Designing an antibody Fv against a DUF1844 domain

A methionine sits in a proline-containing loop of our target, a DUF1844 domain-containing protein from Myxococcota. The binding site spans this loop, which ends in acidic residues, and neighboring helices lined with leucines and serines. All structures and outcomes here come from computation, and none has been measured.

Target: MAEQSVALGPVDFSTHVLSLASTALIAIGKMPAPDGEPHPVDLETGRHLIDVLGMLEVKTKGNLDEAESKLLGSLIYDLRVAFVDAQKTHGAT

Starting Fv: VH: QVQLVQSGAEVKKPGSSVKVSCKASGGSFNDFSSHWVRQAPGQGLEWIGRIILYNGKTNYNQKFKGRATITADKSTSTAYMELSSLRSEDTAVYYCARESLLYLLGLDYWGQGTLVTVSS VL: QIQLTQSPSSLSASVGDRVTITCSASSSLYFLYWYQQKPGKAPKAWIYYTSYLQSGVPSRFSGSGSGTDYTLTISSLQPEDFATYYCQQIFSFPYTFGGGTKVEIK

Computed backbone of the complex, before any changes:
């Protein structure tokens, strides 16, 4: 039984895409890593996760409620902006 | 069902130390980070630092680095914050709070707070 | 260090009023958190990811914003909304909170 429920509530779409977004932000150096250690920025992983969210938007079209659709669109937009900022900081060097 | 229960109020003299405990129940201790936030009377919230419970790694607000020590005991599901070299401006309510780094939910559960009074 | 500036520091309003609280960041953020604190009690998580209500938060609350400018709005103030509201960022250590906005019922 998952007694680890403190961090992971019931599975739903919104918490899943928020989890993917946090992973992308960590990968591109925009949030502290969960292990507390500095990690090299990994733009390739960041781009991949952003592309996964984009794929989910396409595949779920017409099947999300209004709140879910707005959340996913917001996450993709915010992550793309964050990615470009990360490229300027880490890709130029 | 998640509860964070803190140790009781303390009165301390300047120059001494205080150690506040935060016992977690109703969930897995190792699945989150424990944060410490204080609030002086009539003032706002000030982040002290955090500990990642499964590996013991810490991050501190530089303002408190050298005076604050955050630790955890997995066997008792308890986090601790010790503040040394106390001064009157350290008089505050000290809160523990937890964070899931996975879901972007912020500091979702808070302890009841521990009043620490520093006076001569 | 990302500084968060809340405005106003306090306000007094009547039951039924629309109340807006602002939080301004010293550098651009992607999203923001809000906490409610009643006198003598610990803060409660209130709004996460700018606009999403924590469980149990009444629908009269909303959050919005982007970049450096964020708001919390109460569409029709109720007596139980008397509290101080804090914004918070998680993008760099130290985590920082706004200075708080105290909402008083006339």
């Amino acid at each position: 039984m998952a007694e680890q429920s403190v961090a992971l509530g019931p599975v739903d779409f919104s918490t899943h895409v928020l989890s993917l977004a946090s992973t992308a932000l960590i990968a591109i150096g925009k949030m502290p890593a969960p292990d507390g250690e500095p990690h090299p920025v990994d733009l390739e992983t960041g781009r991949h996760l952003i592309d996964v969210l984009g794929m989910l938007e396409v595949k779920t079209k017409g099947n999300l409620d209004e709140a879910e659709s707005k959340l996913l669109g917001s996450l993709i937009y915010d992550l793309r902006v964050a990615f470009v900022d990360a490229q300027k900081t880490h890709g130029a060097t | 069902q998640v509860q964070l229960v803190q140790s009781g109020a303390e009165v301390k003299k300047p120059g001494s130390s205080v150690k506040v405990s935060c016992k977690a129940s109703g969930g897995s201790f190792n699945d989150f980070s424990s944060h410490w936030v204080r609030q002086a009377p009539g003032q706002g919230l000030e982040w002290i630092g955090r500990i990642i419970l499964y590996n013991g790694k810490t991050n501190y607000n530089q303002k408190f680095k050298g005076r604050a020590t955050i630790t955890a005991d997995k066997s008792t599901s308890t986090a601790y914050m010790e503040l040394s070299s106390l001064r009157s401006e350290d008089t505050a309510v000290y809160y523990c709070a937890r964070e899931s780094l996975l879901y972007l939910l912020g500091l979702d559960y808070w302890g009841q707070g521990t009043l620490v009074t520093v006076s001569s | 260090q990302i500084q968060l500036t809340q405005s106003p520091s306090s306000l007094s309003a009547s039951v039924g009023d629309r109340v807006t609280i602002t939080c301004s960041a010293s550098s651009s953020l992607y999203f923001l958190y809000w906490y409610q604190q009643k006198p003598g009690k610990a803060p409660k998580a209130w709004i996460y990811y700018t606009s999403y209500l924590q469980s149990g938060v009444p629908s009269r609350f909303s959050g919005s914003g982007s970049g450096t400018d964020y708001t919390l709005t109460i569409s029709s103030l109720q007596p139980e909304d008397f509290a101080t509201y804090y914004c918070q960022q998680i993008f760099s250590f130290p985590y920082t909170f706004g200075g708080g906005t105290k909402v008083e019922i006339k």

HC and LC mark the binder's heavy and light chains, each numbered sequentially and not by an antibody scheme. Residues without a chain label belong to the target. At the start, HC CDR-H3 lies between the helix carrying L18 and the loop carrying M31, HC CDR-H2 meets D35 and E37, and LC reaches the helix running from L71 to D85. Each round modifies the working design, the best so far, and only advantageous changes carry forward.

Round 1 tries HC S100->D, at a CDR-H3 serine with no lasting target contact. The change is predicted to be tolerated. Aspartate finds no partner either, so its charge probably matters little here.

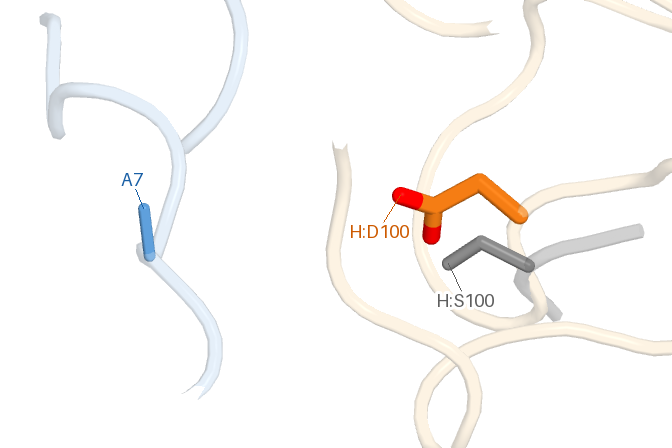
HC S100->D near target A7, with the old side chain gray, the new one orange and the target blue. In every panel, a dashed line is a polar contact in that particular model; a bond that most other predictions lack is treated as absent in the text.

Round 2 combines HC S28->A + LC F31->I. The serine grazes E3 and V6, while the phenylalanine rests on L25. The pair is predicted to be damaging. No reliable pose emerges, so contacts cannot explain the result.

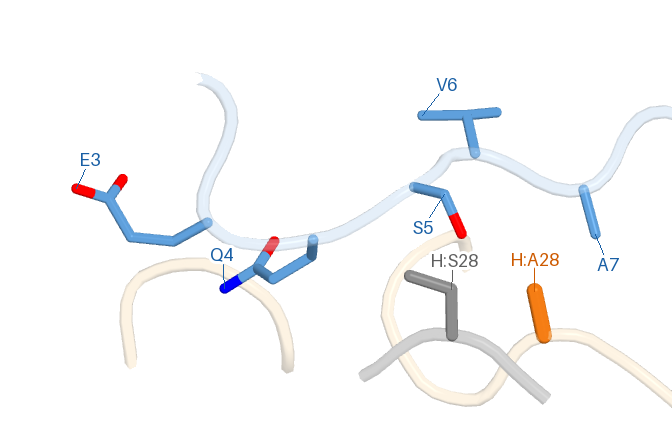
HC S28->A beside target E3 through A7.

Round 3 tests HC L101->T + LC Y30->F. The leucine lies against P34; the tyrosine touches K30 and A82 and hydrogen-bonds to D85. The predicted effect is neutral. Threonine only brushes S22 and P34, and phenylalanine keeps the packing but lacks the hydroxyl for D85, suggesting that this bond is dispensable in this pose.

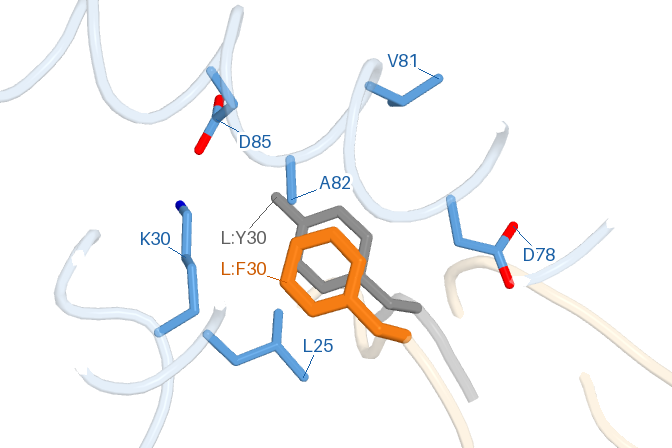
LC Y30->F among target K30, A82 and D85.

Round 4 makes HC I52->V + HC Y103->P. The isoleucine touches D35, and the CDR-H3 tyrosine lies across L8, T15 and S19. Together they are predicted to be advantageous, and both enter the working design. Valine retains D35, while proline has no stable contact. HC Y54 gains D35, HC N55 bonds to E37, LC Y30 trades K30 for D78, and LC F31 leaves L25. Proline's restricted backbone may shape the loop favorably, but neither change is tested alone.

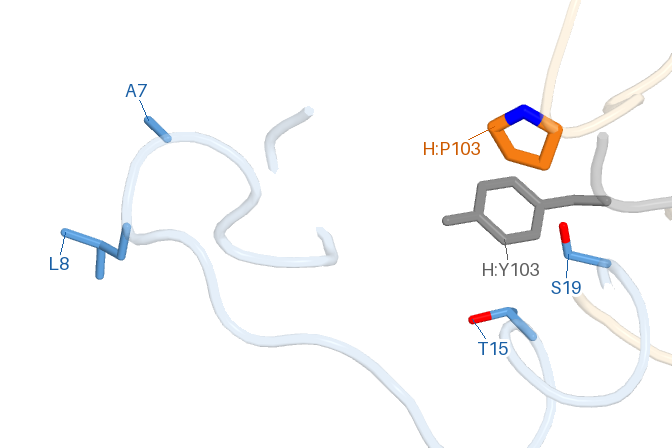
HC Y103->P near target L8, T15 and S19.

In round 5, LC Q54->K replaces a CDR-L2 glutamine that holds no regular contact. Lysine is predicted to be tolerated. It also stays unengaged, and although the pose shifts, the working design stands.

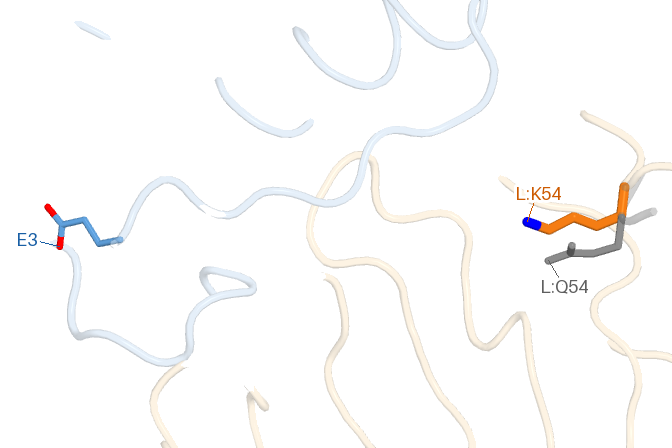
LC Q54->K near target E3.

Round 6 pairs HC Y54->N + LC Y30->F. The first tyrosine leans on D35, the second on L25, D78 and A82. This combination is predicted to be damaging. Asparagine lets go of D35, phenylalanine sits on K30 and A82, and in the shifted pose LC Y52 loses S14 and L18. Round 3 points suspicion toward the HC change, though the background differs.

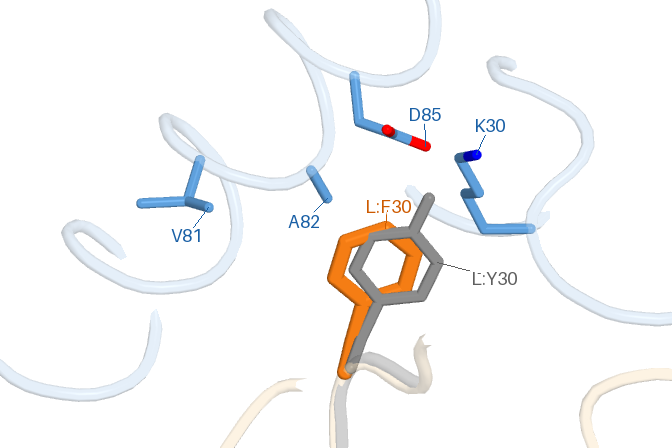
LC Y30->F near target K30, A82 and D85, with the old binder overlaid on the new pose.

Round 7 introduces HC G106->T + LC Y30->V. The CDR-H3 glycine has no consistent partner; the tyrosine spans L25, D78 and A82. The prediction is strongly damaging. The pose moves, valine reaches only L25, and threonine adds no contact. Either losing the ring or restricting a flexible glycine position could be responsible.

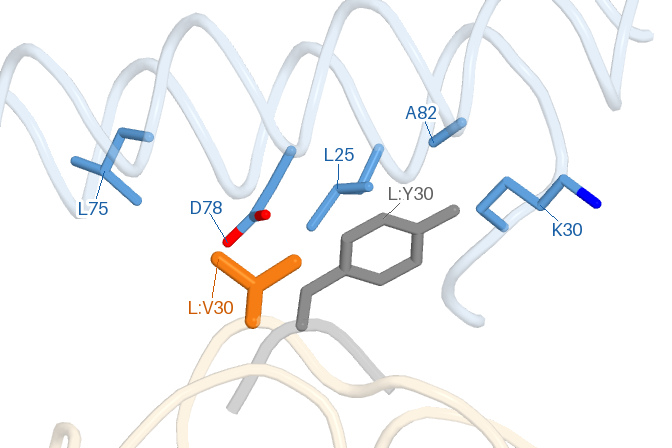
LC Y30->V among target L25, D78 and A82.

Round 8 tries HC L102->I, where the CDR-H3 leucine now only skims P34. It is predicted to be strongly advantageous and is kept. In a new pose, isoleucine settles against T15, L18 and S19, HC P103 gains M31, and HC L104 gains L18 and A21, while LC gives up some helix contacts. Leucine and isoleucine are isomers, so the likely cause is shape: branching nearer the backbone may seat the whole loop better along the helix.

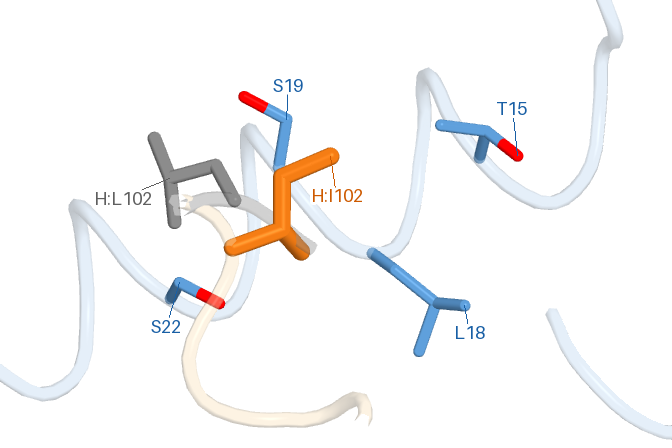
HC L102->I near target T15, L18 and S19, with the old binder overlaid on the new pose.

Round 9 makes HC G27->F, at a CDR-H1 glycine without a steady partner. The added ring is predicted to be tolerated. It does not engage the target either, which probably explains the indifference.

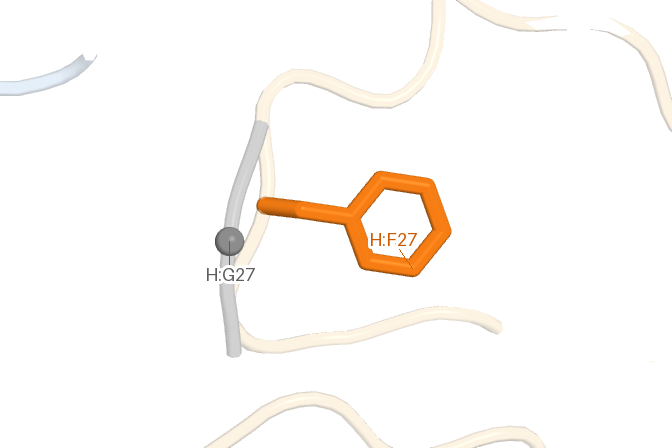
HC G27->F, with no target residue close enough to draw.

Round 10 tests HC P103->F + LC Y30->I. Proline now nestles against S22, M31 and P34; tyrosine touches K30, V81, A82 and D85, bonding to the last. Strong damage is predicted. The pose shifts, sending phenylalanine to L8 and G9 and isoleucine to L25 and D78. HC I102 loses L18 and S19, and HC L104 loses A21, so the pair seems to unseat CDR-H3.

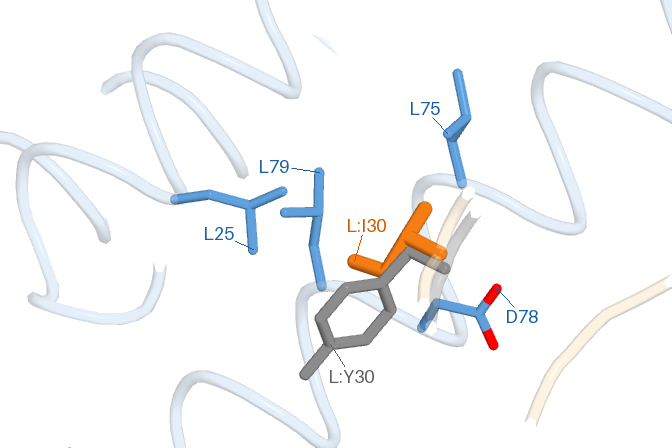
LC Y30->I near target L25 and D78, with the old binder overlaid on the new pose.

In round 11, HC I102->Y replaces the side chain lying on T15, L18 and S19. Tyrosine is predicted to be damaging. It keeps T15 and S19 but misses L18, and HC L104 loses L25. A flat ring apparently fits this helix less well than compact isoleucine.

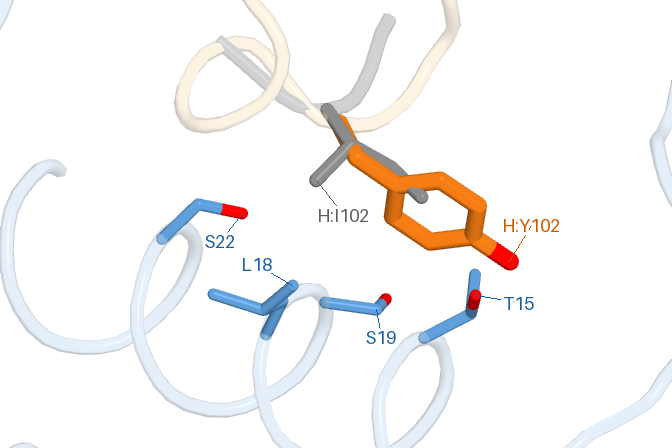
HC I102->Y beside target T15, L18 and S19.

Round 12 combines HC V52->K + HC L104->Y. Valine touches D35, and leucine sits among L18, A21, S22, L25 and M31. The pair is predicted to be severely damaging, and no dependable pose remains to inspect. Tyrosine may overfill the leucine's largely nonpolar pocket, but lysine could also contribute, despite the acid nearby.

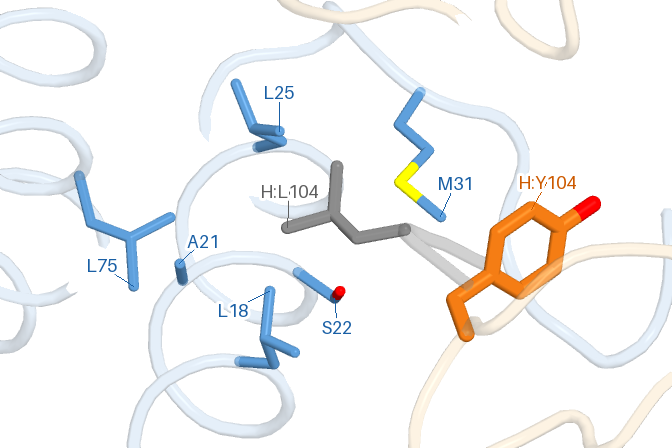
HC L104->Y among target L18, A21, S22, L25 and M31.

Round 13 makes HC P103->D alone, replacing the proline against S22, M31 and P34. This is predicted to be strongly damaging. Aspartate merely grazes T15. HC I102 gains a backbone bond to S19 but stops packing against L18 and S19, and HC L104 loses A21. As in round 10, removing proline disturbs its neighbors, suggesting that it holds them in place.

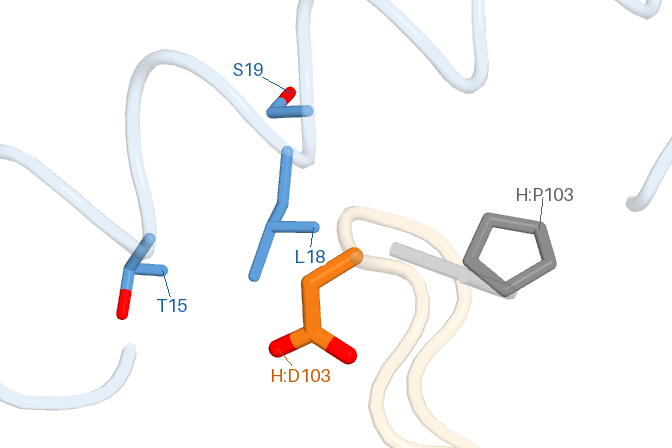
HC P103->D near target T15, L18 and S19, with the old binder overlaid on the new pose.

Round 14 tries LC Y52->R + LC F91->R. The CDR-L2 tyrosine rests on L71 and bonds to its backbone; the CDR-L3 phenylalanine brushes K30, M31 and P32. The changes are predicted to be advantageous, and both are kept. LC R52 still touches L71, without the bond. LC R91 bonds to the G29 backbone and lies against K30 despite their like charges. Arginines may suit this acidic target, but their separate contributions are unknown.

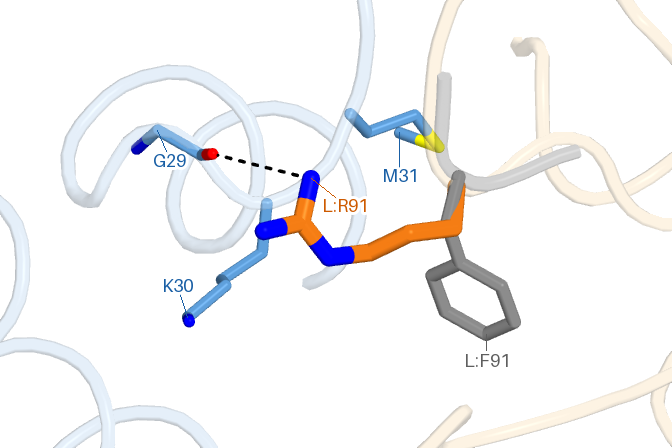
LC F91->R beside target G29, K30 and M31.

Round 15 follows with LC R91->L, replacing that partner of G29 and K30. Leucine is predicted to be tolerated, so arginine stays. The new residue only skims K30, M31 and P32, while LC F31 gains M31. The G29 bond therefore seems inessential to the previous gain.

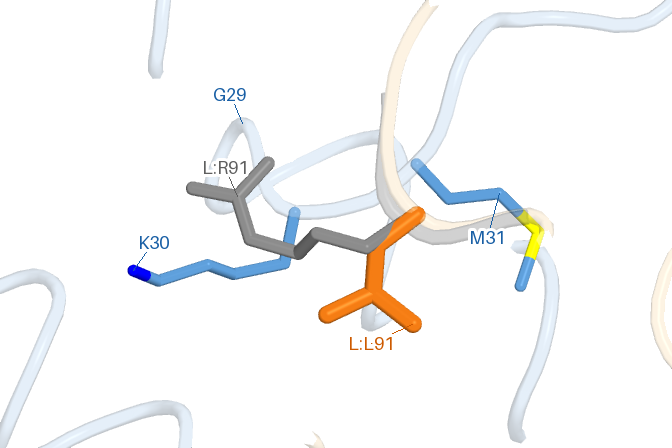
LC R91->L beside target G29, K30 and M31.

Round 16 tests HC S33->V, at a CDR-H1 serine lightly touching P34. Valine is predicted to be damaging. It touches P34 just as lightly, leaving the result unexplained.

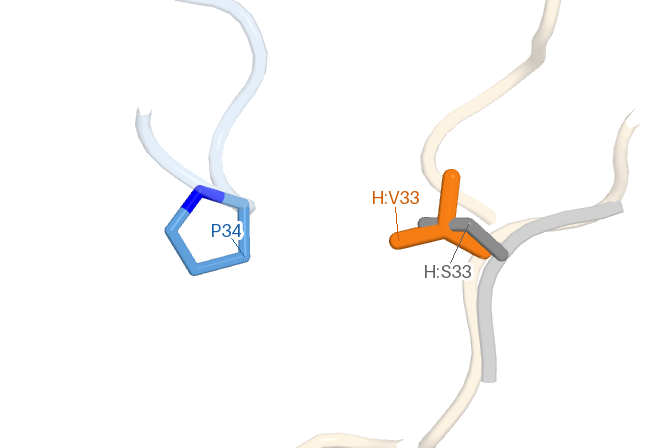
HC S33->V near target P34.

Round 17 pairs HC L104->F + LC R91->Y. Leucine occupies the pocket between L18, L25 and M31, and arginine meets G29 and K30. The predicted outcome is strongly damaging. In an altered pose, phenylalanine lies on S22, I26, M31 and P34, and tyrosine on K30 and M31. HC I102 loses L18 and HC P103 loses M31. With round 12, this suggests that the pocket resists aromatic rings, although neither round isolates that change.

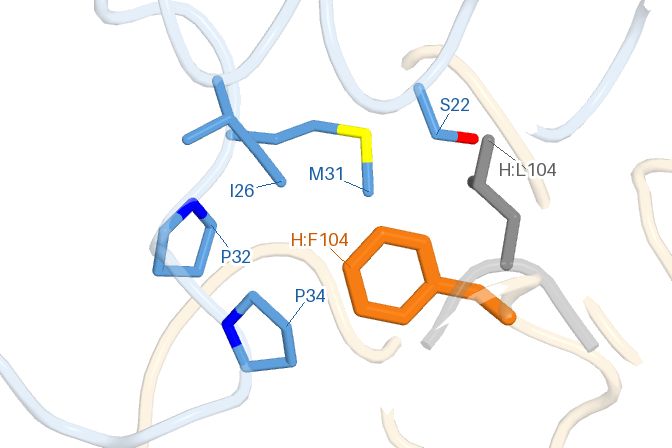
HC L104->F near target S22, I26, M31 and P34, with the old binder overlaid on the new pose.

The best design overall comes from round 14 and carries HC I52->V + HC L102->I + HC Y103->P + LC Y52->R + LC F91->R. It is predicted to be far better than the start, with a confidently modelled interface.

Final Fv: VH: QVQLVQSGAEVKKPGSSVKVSCKASGGSFNDFSSHWVRQAPGQGLEWIGRIVLYNGKTNYNQKFKGRATITADKSTSTAYMELSSLRSEDTAVYYCARESLIPLLGLDYWGQGTLVTVSS VL: QIQLTQSPSSLSASVGDRVTITCSASSSLYFLYWYQQKPGKAPKAWIYYTSRLQSGVPSRFSGSGSGTDYTLTISSLQPEDFATYYCQQIRSFPYTFGGGTKVEIK

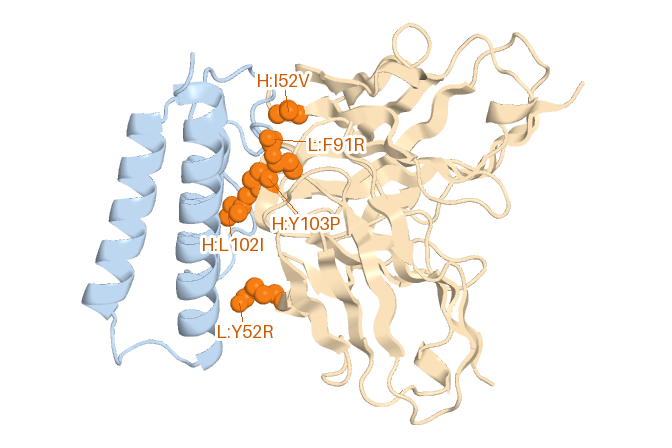
The final complex, with the target pale blue, the binder pale orange and side chains that differ from the start as orange spheres.

Against this target, the predictions favor a compact, nonpolar CDR-H3 tip: isoleucine at HC 102 along T15, L18 and S19, proline at HC 103 against M31 and P34, and leucine at HC 104 between L18, L25 and M31. Around it, HC V52, HC Y54 and HC N55 meet D35, and HC K57 pairs with E37. Tyrosines at LC 30 and LC 49 combine helix packing with hydrogen bonds to D85 and D78, respectively. Arginines at LC 52 and LC 91 are favored together, though leucine also serves at the latter.

The predictions disfavor tyrosine at HC 102, aspartate at HC 103 and valine at HC 33. Less certainly, because the evidence comes from paired changes, they also disfavor aromatic rings at HC 103 and HC 104, and the removal of rings from HC 54, LC 30 and LC 31.